Engineer: The target is the YgiT-type zinc finger domain-containing protein from Limnochorda pilosa.

Target sequence: MRCRCGGEQTLIHRDVVRSTTTGEEVRVGHVPHLICTRCGRTVLTPEMDRRVADAVAFAAERGATVLA

Starting antibody Fv, numbered sequentially along each chain: VH: QVQLPESGPRLVKPSETLSLTCSVSGEKNEISNYLWTWIRQHPGKGLEWIGNILNEENSHYSPSLKTRLTISIDTSKNQFYLRLNSATAADTAVYYCARAENIQISSGESEGVIAVWGQGTTVTVSS VL: DIVMTQSPLSLPVTPGEPASISCRSSQSVVDDDDDDDVDWYLQKPGQSPQLLIYLADKRFSGVPDRFSGSGSGTYFTLKISRVEAEDVGVYYCMQSLQLPPTFGQGTKVEIK

Predicted structure:
Amino acid sequence: MRCRCGGEQTLIHRDVVRSTTTGEEVRVGHVPHLICTRCGRTVLTPEMDRRVADAVAFAAERGATVLA
Amino acid sequence: QVQLPESGPRLVKPSETLSLTCSVSGEKNEISNYLWTWIRQHPGKGLEWIGNILNEENSHYSPSLKTRLTISIDTSKNQFYLRLNSATAADTAVYYCARAENIQISSGESEGVIAVWGQGTTVTVSS
Amino acid sequence: DIVMTQSPLSLPVTPGEPASISCRSSQSVVDDDDDDDVDWYLQKPGQSPQLLIYLADKRFSGVPDRFSGSGSGTYFTLKISRVEAEDVGVYYCMQSLQLPPTFGQGTKVEIK
């Protein structure tokens, strides 16, 4: 619940853009993040981090650039 | 491209309220998903952080200004606001609005940096 | 508040030569992950500030590699390996560890 700066964290939703190993960009929509209300640092939960990583890997094999 | 034009009266009389609007355009996500910041620059001096806002429940104010300061946000208009009561000549400055940008530092973490700035608007507090 | 003190305040430079700006904090700016929460900005004449360096030593996207940051704890340095005419302006350090974030007083870099 607390950022490394000591600030309080709260939930937001954003699109996440990641690059594949070959440099293609993949967008994953409406991903929950924790954001620090003081410094703006963001963190994905471990579950969401894994889901984003899996989605990016899957898209890289198919050449897709946008995932919901 | 995200753009952050600041607007409001350029001349404010002493003891009156300084009011500025930052209009957000070019942002795809709802604006309450970003941390928005006001910063000012005094004539011949450096930059001063004023405060930030994420949403109506999450804002922070500079201790030196907080008794006079209100920062607010209207997500339906894509705008956020600065209101500084009881203006004095010391409030004469260029006022910037800015947004934190996130830079990935690991798979699930991003650093927040103040990287998207408006063009700035000059406010003079004078009789 | 953490005070950030820059030196020098004015820095005339010859194009092609190196430049160095220092920034001292009144107390440690090291966060709980042992990162130094210092950012560097350049404000070119007539423009808004632009981010150059974050976390003391990391270049922001699009910043030329002639810019580098270093330091830890309470002492930080921005270096330009070979100054170009487009590098003129006022450089600011900023700490982002504690509220309020605070800026140094600025270093004006100009061609002599």

Analyst: None of these binders has been made or tested, so every structure and outcome is a prediction.

Engineer: The first trial is heavy G112W, in CDR-H3, where the glycine only grazes target C39, G40 and R41. Is this a gain-of-affinity edit?

Analyst: No, it sharply reduces predicted affinity. The variant has no reliable bound structure, so its contacts are unknown. The glycine lies close to the target, and there is probably no room for an indole ring.

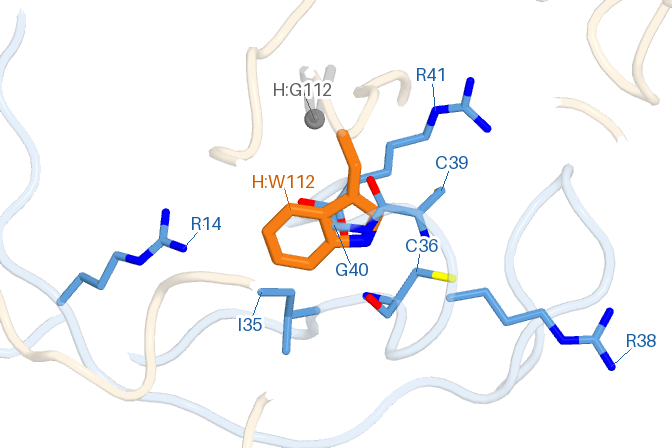
Heavy G112W laid onto the parent's pose near target C39, G40 and R41, with the old side chain gray, the new one orange and target residues blue. Throughout, dashed lines are the polar contacts of just the one model drawn; the text goes by what most predictions agree on, which may be fewer bonds.

Engineer: Next are heavy N33Y and G108K. N33, in CDR-H1, rests against target I12 and H13 and hydrogen-bonds with H13 and R14. G108, in CDR-H3, pairs backbone to backbone with target L44. Is binding impaired?

Analyst: No, it is predicted to be preserved. Y33 keeps only its backbone bond to R14. K108 keeps the pairing and adds contact with target L44 and D49, while heavy S107 loses its bond to D49. Gains and losses may cancel, but the edits cannot be judged separately.

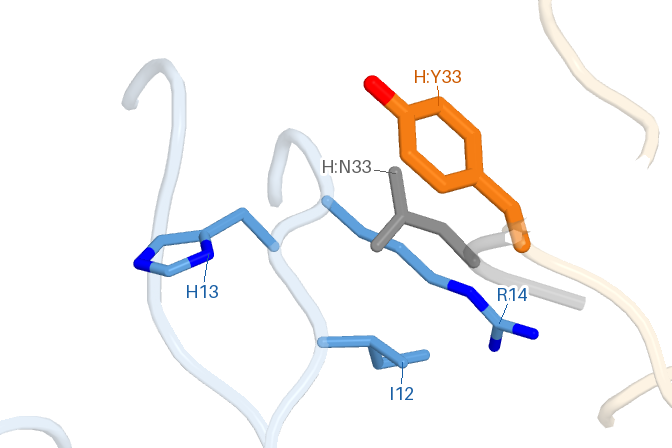
Heavy N33Y beside target I12, H13 and R14.

Engineer: Heavy N58, in CDR-H2, touches target T37, and heavy S110, in CDR-H3, pairs with the backbone of target T42. Do N58I and S110Q make a better binder than the parent sequence?

Analyst: No, they are modelled as on par. I58 also reaches target T10, and Q110 adds a hydrogen bond to T42. Heavy L35 and H60 lose contact with target C39 and R38 respectively, which may offset those additions.

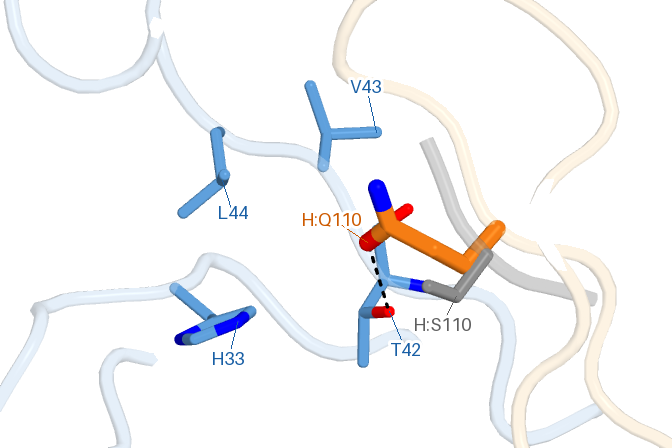
Heavy S110Q with target H33, T42, V43 and L44.

Engineer: Heavy L35, in CDR-H1, sits against target T37 and C39. Does L35E bind more tightly or more loosely?

Analyst: Far more loosely, by prediction, and no dependable pose emerges. Leucine probably provides a nonpolar cover for this target loop, whereas a carboxylate would have to shed its water without a suitable partner.

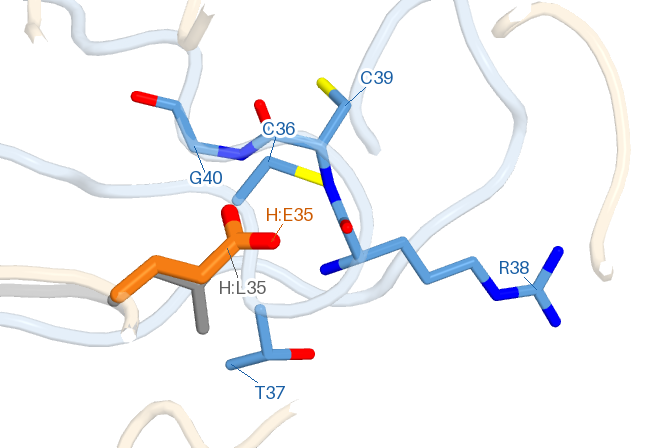
Heavy L35E laid onto the parent's pose, by target C36 through G40.

Engineer: Light D35, in CDR-L1, brushes target R4, and light L99, in CDR-L3, lies against target R38. Which direction does binding move with D35E and L99I?

Analyst: Nowhere, as computed binding stays flat. E35 finds no lasting contact, and I99 meets R38 as leucine does. The aspartate probably contributes little, and either hydrophobic side chain seems to suit the arginine's nonpolar stem.

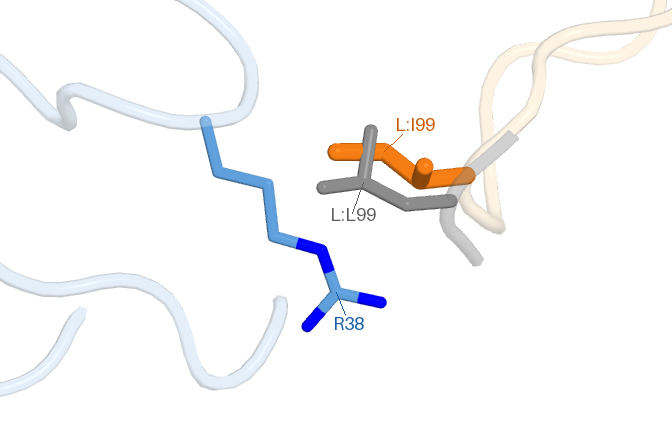
Light L99I next to target R38.

Engineer: Take heavy S110N alone, where the serine pairs with the target T42 backbone. Can it out-bind the parent sequence?

Analyst: No, the prediction is a tie. N110 keeps the pairing and adds hydrogen bonds to T42, while light D37 loses its salt bridge to target R41. New hydrogen bonds often just replace bonds to water, so they may be worth little here.

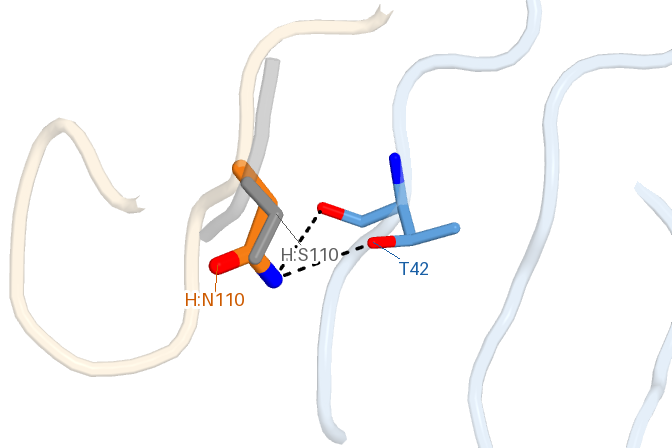
Heavy S110N with target T42.

Engineer: Now heavy L35E comes with light L97V. Heavy L35 contacts target T37 and C39, while light L97, in CDR-L3, hardly reaches target C5. Does the pair gain affinity?

Analyst: No, predicted affinity drops steeply, again without a trustworthy pose. L35E does this alone, so it is the likely cause, and the effect of L97V stays hidden.

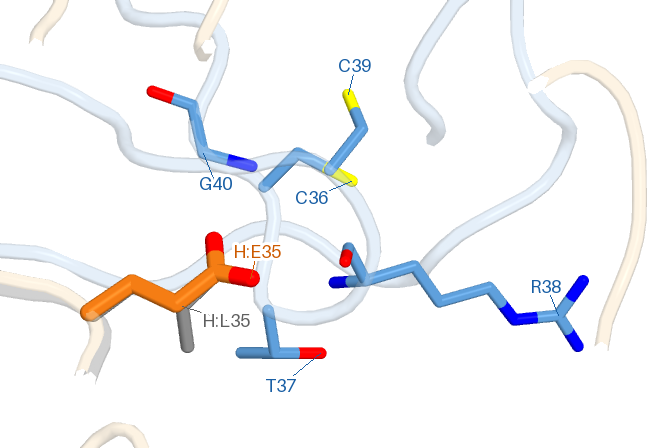
Heavy L35E laid onto the parent's pose, near target T37, R38 and C39.

Engineer: Heavy S110D puts an acid where serine pairs with the target T42 backbone. Is binding impaired?

Analyst: No, modelled binding holds, and so does the pairing. The salt bridges reshuffle: light D31 and D37 release target R41, heavy E109 takes it up, and light D31 turns to target R4. The binder's acids seem able to stand in for one another.

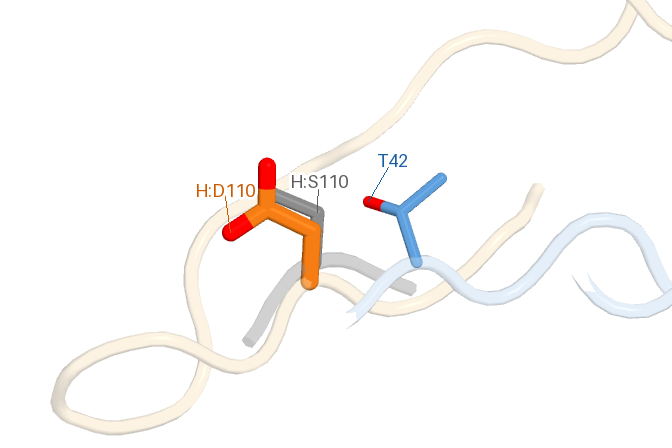
Heavy S110D with target T42.

Engineer: Heavy Y34, in CDR-H1, leans on target R14, and light L99 on target R38. Is the version with Y34F and L99V a better binder?

Analyst: No, the two designs are expected to be level. Both contacts survive, suggesting that R14 needs no hydroxyl on the ring and that R38 accepts a shorter hydrophobic partner.

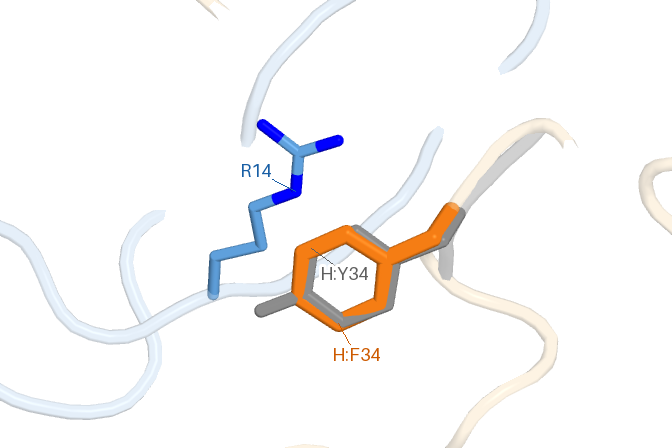
Heavy Y34F against target R14.

Engineer: Heavy G108 has only its backbone pairing with target L44. Is G108A tighter or looser than the parent sequence?

Analyst: Tighter, in the prediction, so G108A joins the parent sequence. Alanine keeps the pairing and adds contact with target D49. Heavy S110 gains a hydrogen bond to target T42, though light D37 loses its bridge to target R41. The methyl may fill a small gap and steady the loop. Lysine reaches D49 too, but its tie involves N33Y and a lost S107 bond, so that comparison is not clean.

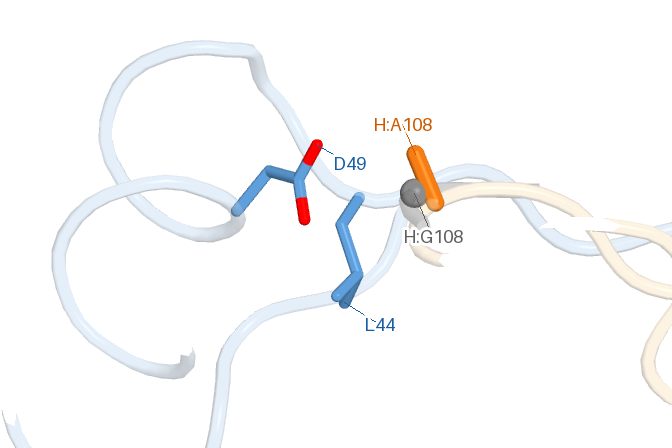
Heavy G108A beside target L44 and D49.

Engineer: Next come heavy N33A and light S96R. N33 contacts target I12, H13 and R14, while S96, in CDR-L3, has no stable contact. Which way does binding move?

Analyst: Predicted binding stays where it is. A33 gives up H13 but keeps the I12 contact and its backbone bond to R14. R96 sits near the like charge of target R41 at no evident net cost. Since Y33 also keeps that backbone bond, the main chain may be what counts at heavy 33.

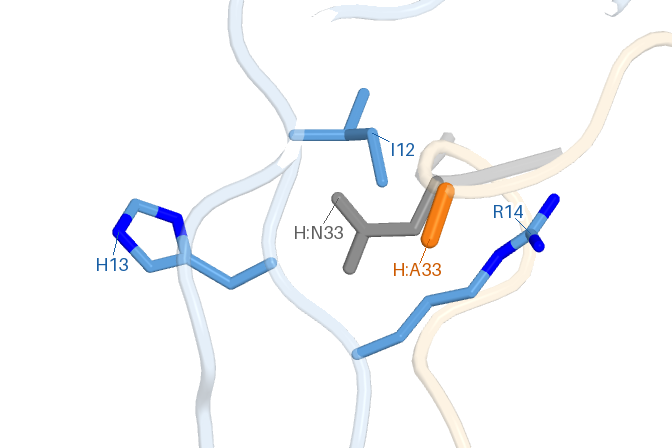
Heavy N33A with target I12, H13 and R14.

Engineer: Heavy S110 now has both the backbone pairing and a side-chain hydrogen bond with target T42. Can S110T out-bind the parent sequence?

Analyst: No, it ties in the computed comparison. Threonine keeps both and adds a bond to the T42 backbone. Like glutamine, asparagine and aspartate, it preserves the pairing, which probably matters more than the choice of polar side chain.

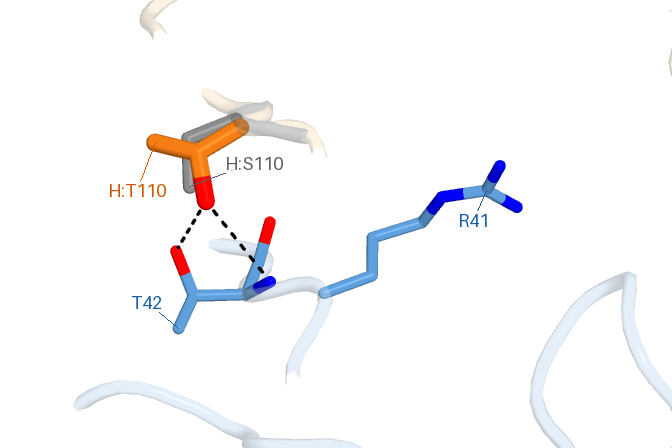
Heavy S110T by target R41 and T42.

Engineer: This trial combines heavy S110T and G112A. The serine bonds to target T42, and the glycine skims target C39, G40 and R41. Is this a gain in affinity?

Analyst: Yes, predicted affinity improves, and both edits enter the parent sequence. T110 bonds to T42 as it does alone, and A112 settles against G40 and R41. Light D37 regains its bridge to R41, and heavy L35 trades target T37 for G40. Because S110T alone ties, G112A probably drives the gain, though it is untested without the threonine. A methyl seems to fit where tryptophan cannot.

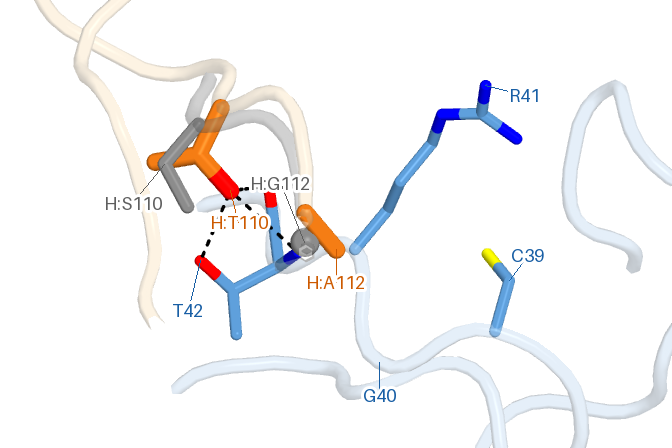
Heavy S110T and G112A along target C39, G40, R41 and T42.

Engineer: Heavy N29, in CDR-H1, touches target R14 and bonds to the backbone of target D15. Light D37, in CDR-L1, forms a salt bridge with target R41. Do N29E and D37N impair binding?

Analyst: No, it is expected to be maintained. E29 keeps both contacts but brings its charge near D15. N37 holds R41 by a hydrogen bond, and light D31 also loses its bridge there. The contacts do not explain why these apparent losses are tolerated.

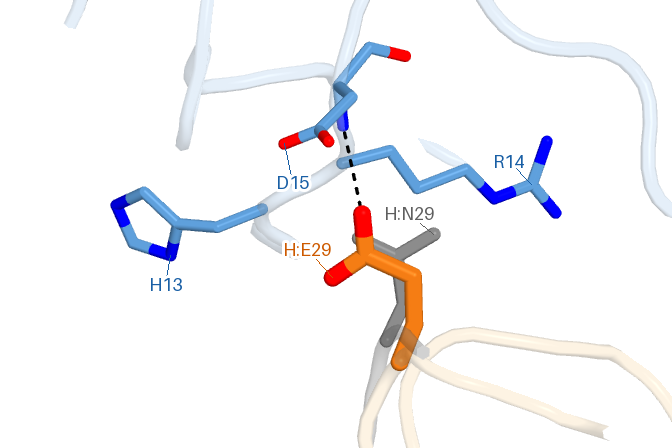
Heavy N29E near target H13, R14 and D15.

Engineer: Now heavy N29E comes with heavy N58Y. N29 meets target R14 and D15, and N58 meets target T37. Is this the better binder?

Analyst: No, it is predicted to match the parent sequence. E29 behaves as before. Y58 keeps T37, extends to target T10 and E8, and hydrogen-bonds to E8. As with isoleucine, the wider reach brings no clear gain, perhaps because this edge is exposed, although both variants carry a second edit.

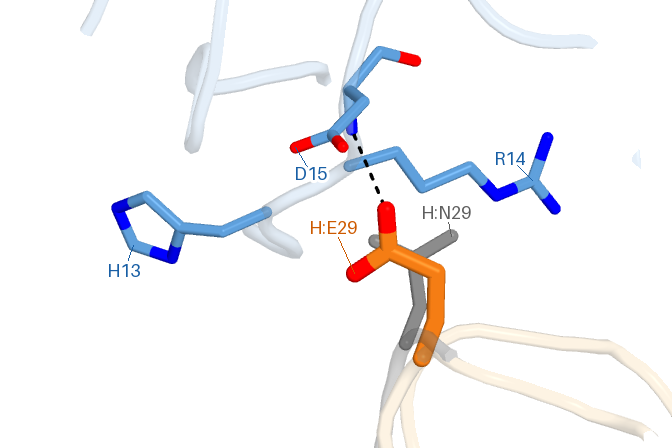
Heavy N29E alongside target R14 and D15.

Engineer: Heavy A100, at the base of CDR-H3, makes no persistent target contact. Does A100K bind more tightly or more loosely?

Analyst: Neither, as it is modelled to bind about as well. K100 hydrogen-bonds to the backbone of target C39, which may only repay the cost of confining a flexible, charged side chain.

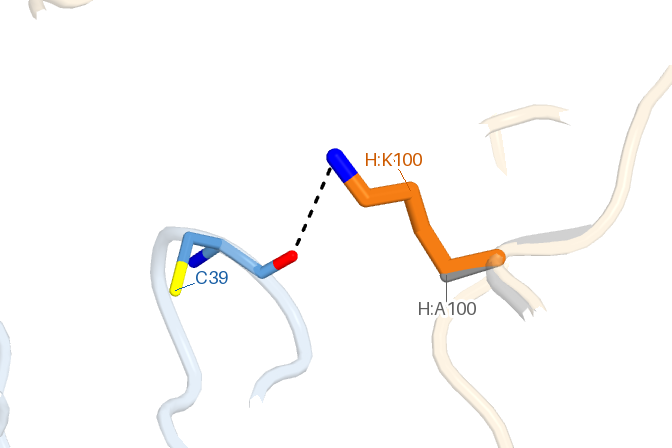
Heavy A100K with target C39.

Engineer: Which design is best overall?

Analyst: The one carrying heavy G108A, S110T and G112A. It is predicted to bind better than the start, with a confidently modelled interface.

Its sequence is: VH: QVQLPESGPRLVKPSETLSLTCSVSGEKNEISNYLWTWIRQHPGKGLEWIGNILNEENSHYSPSLKTRLTISIDTSKNQFYLRLNSATAADTAVYYCARAENIQISSAETEAVIAVWGQGTTVTVSS VL: DIVMTQSPLSLPVTPGEPASISCRSSQSVVDDDDDDDVDWYLQKPGQSPQLLIYLADKRFSGVPDRFSGSGSGTYFTLKISRVEAEDVGVYYCMQSLQLPPTFGQGTKVEIK

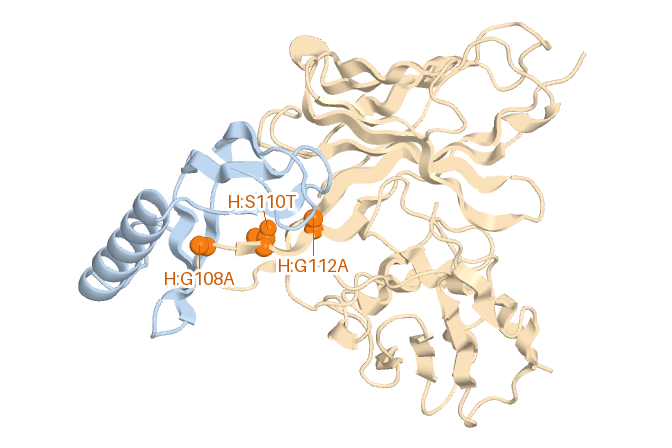
The whole final complex, with the target pale blue, the binder pale orange and the side chains that differ from the start as orange spheres.

Engineer: What does this target want from a binder?

Analyst: The predictions favor a CDR-H3 that pairs its backbone with target T42 and L44, through heavy 110 and 108. Alanine suits heavy 108 and 112, where a methyl meets target D49 and the G40 to R41 stretch respectively. Heavy 110 accepts several polar side chains, with threonine in the best design.

They also favor leucine at heavy 35 against target C39, an aromatic ring at heavy 34 against target R14, and an aliphatic side chain at light 99 against target R38. Heavy N52, H60 and N102 supply hydrogen bonds to target R38, T37, R14 and G40, though no trial varies them. Acids at heavy 111 and light 31, 33 and 37 meet target R4 and R41, and some of those salt bridges appear dispensable.

The predictions argue most strongly against tryptophan-sized bulk at heavy 112 and glutamate at heavy 35. Extra hydrogen bonds or longer side chains at the edges bring no clear predicted benefit, while small additions beside the paired backbone do.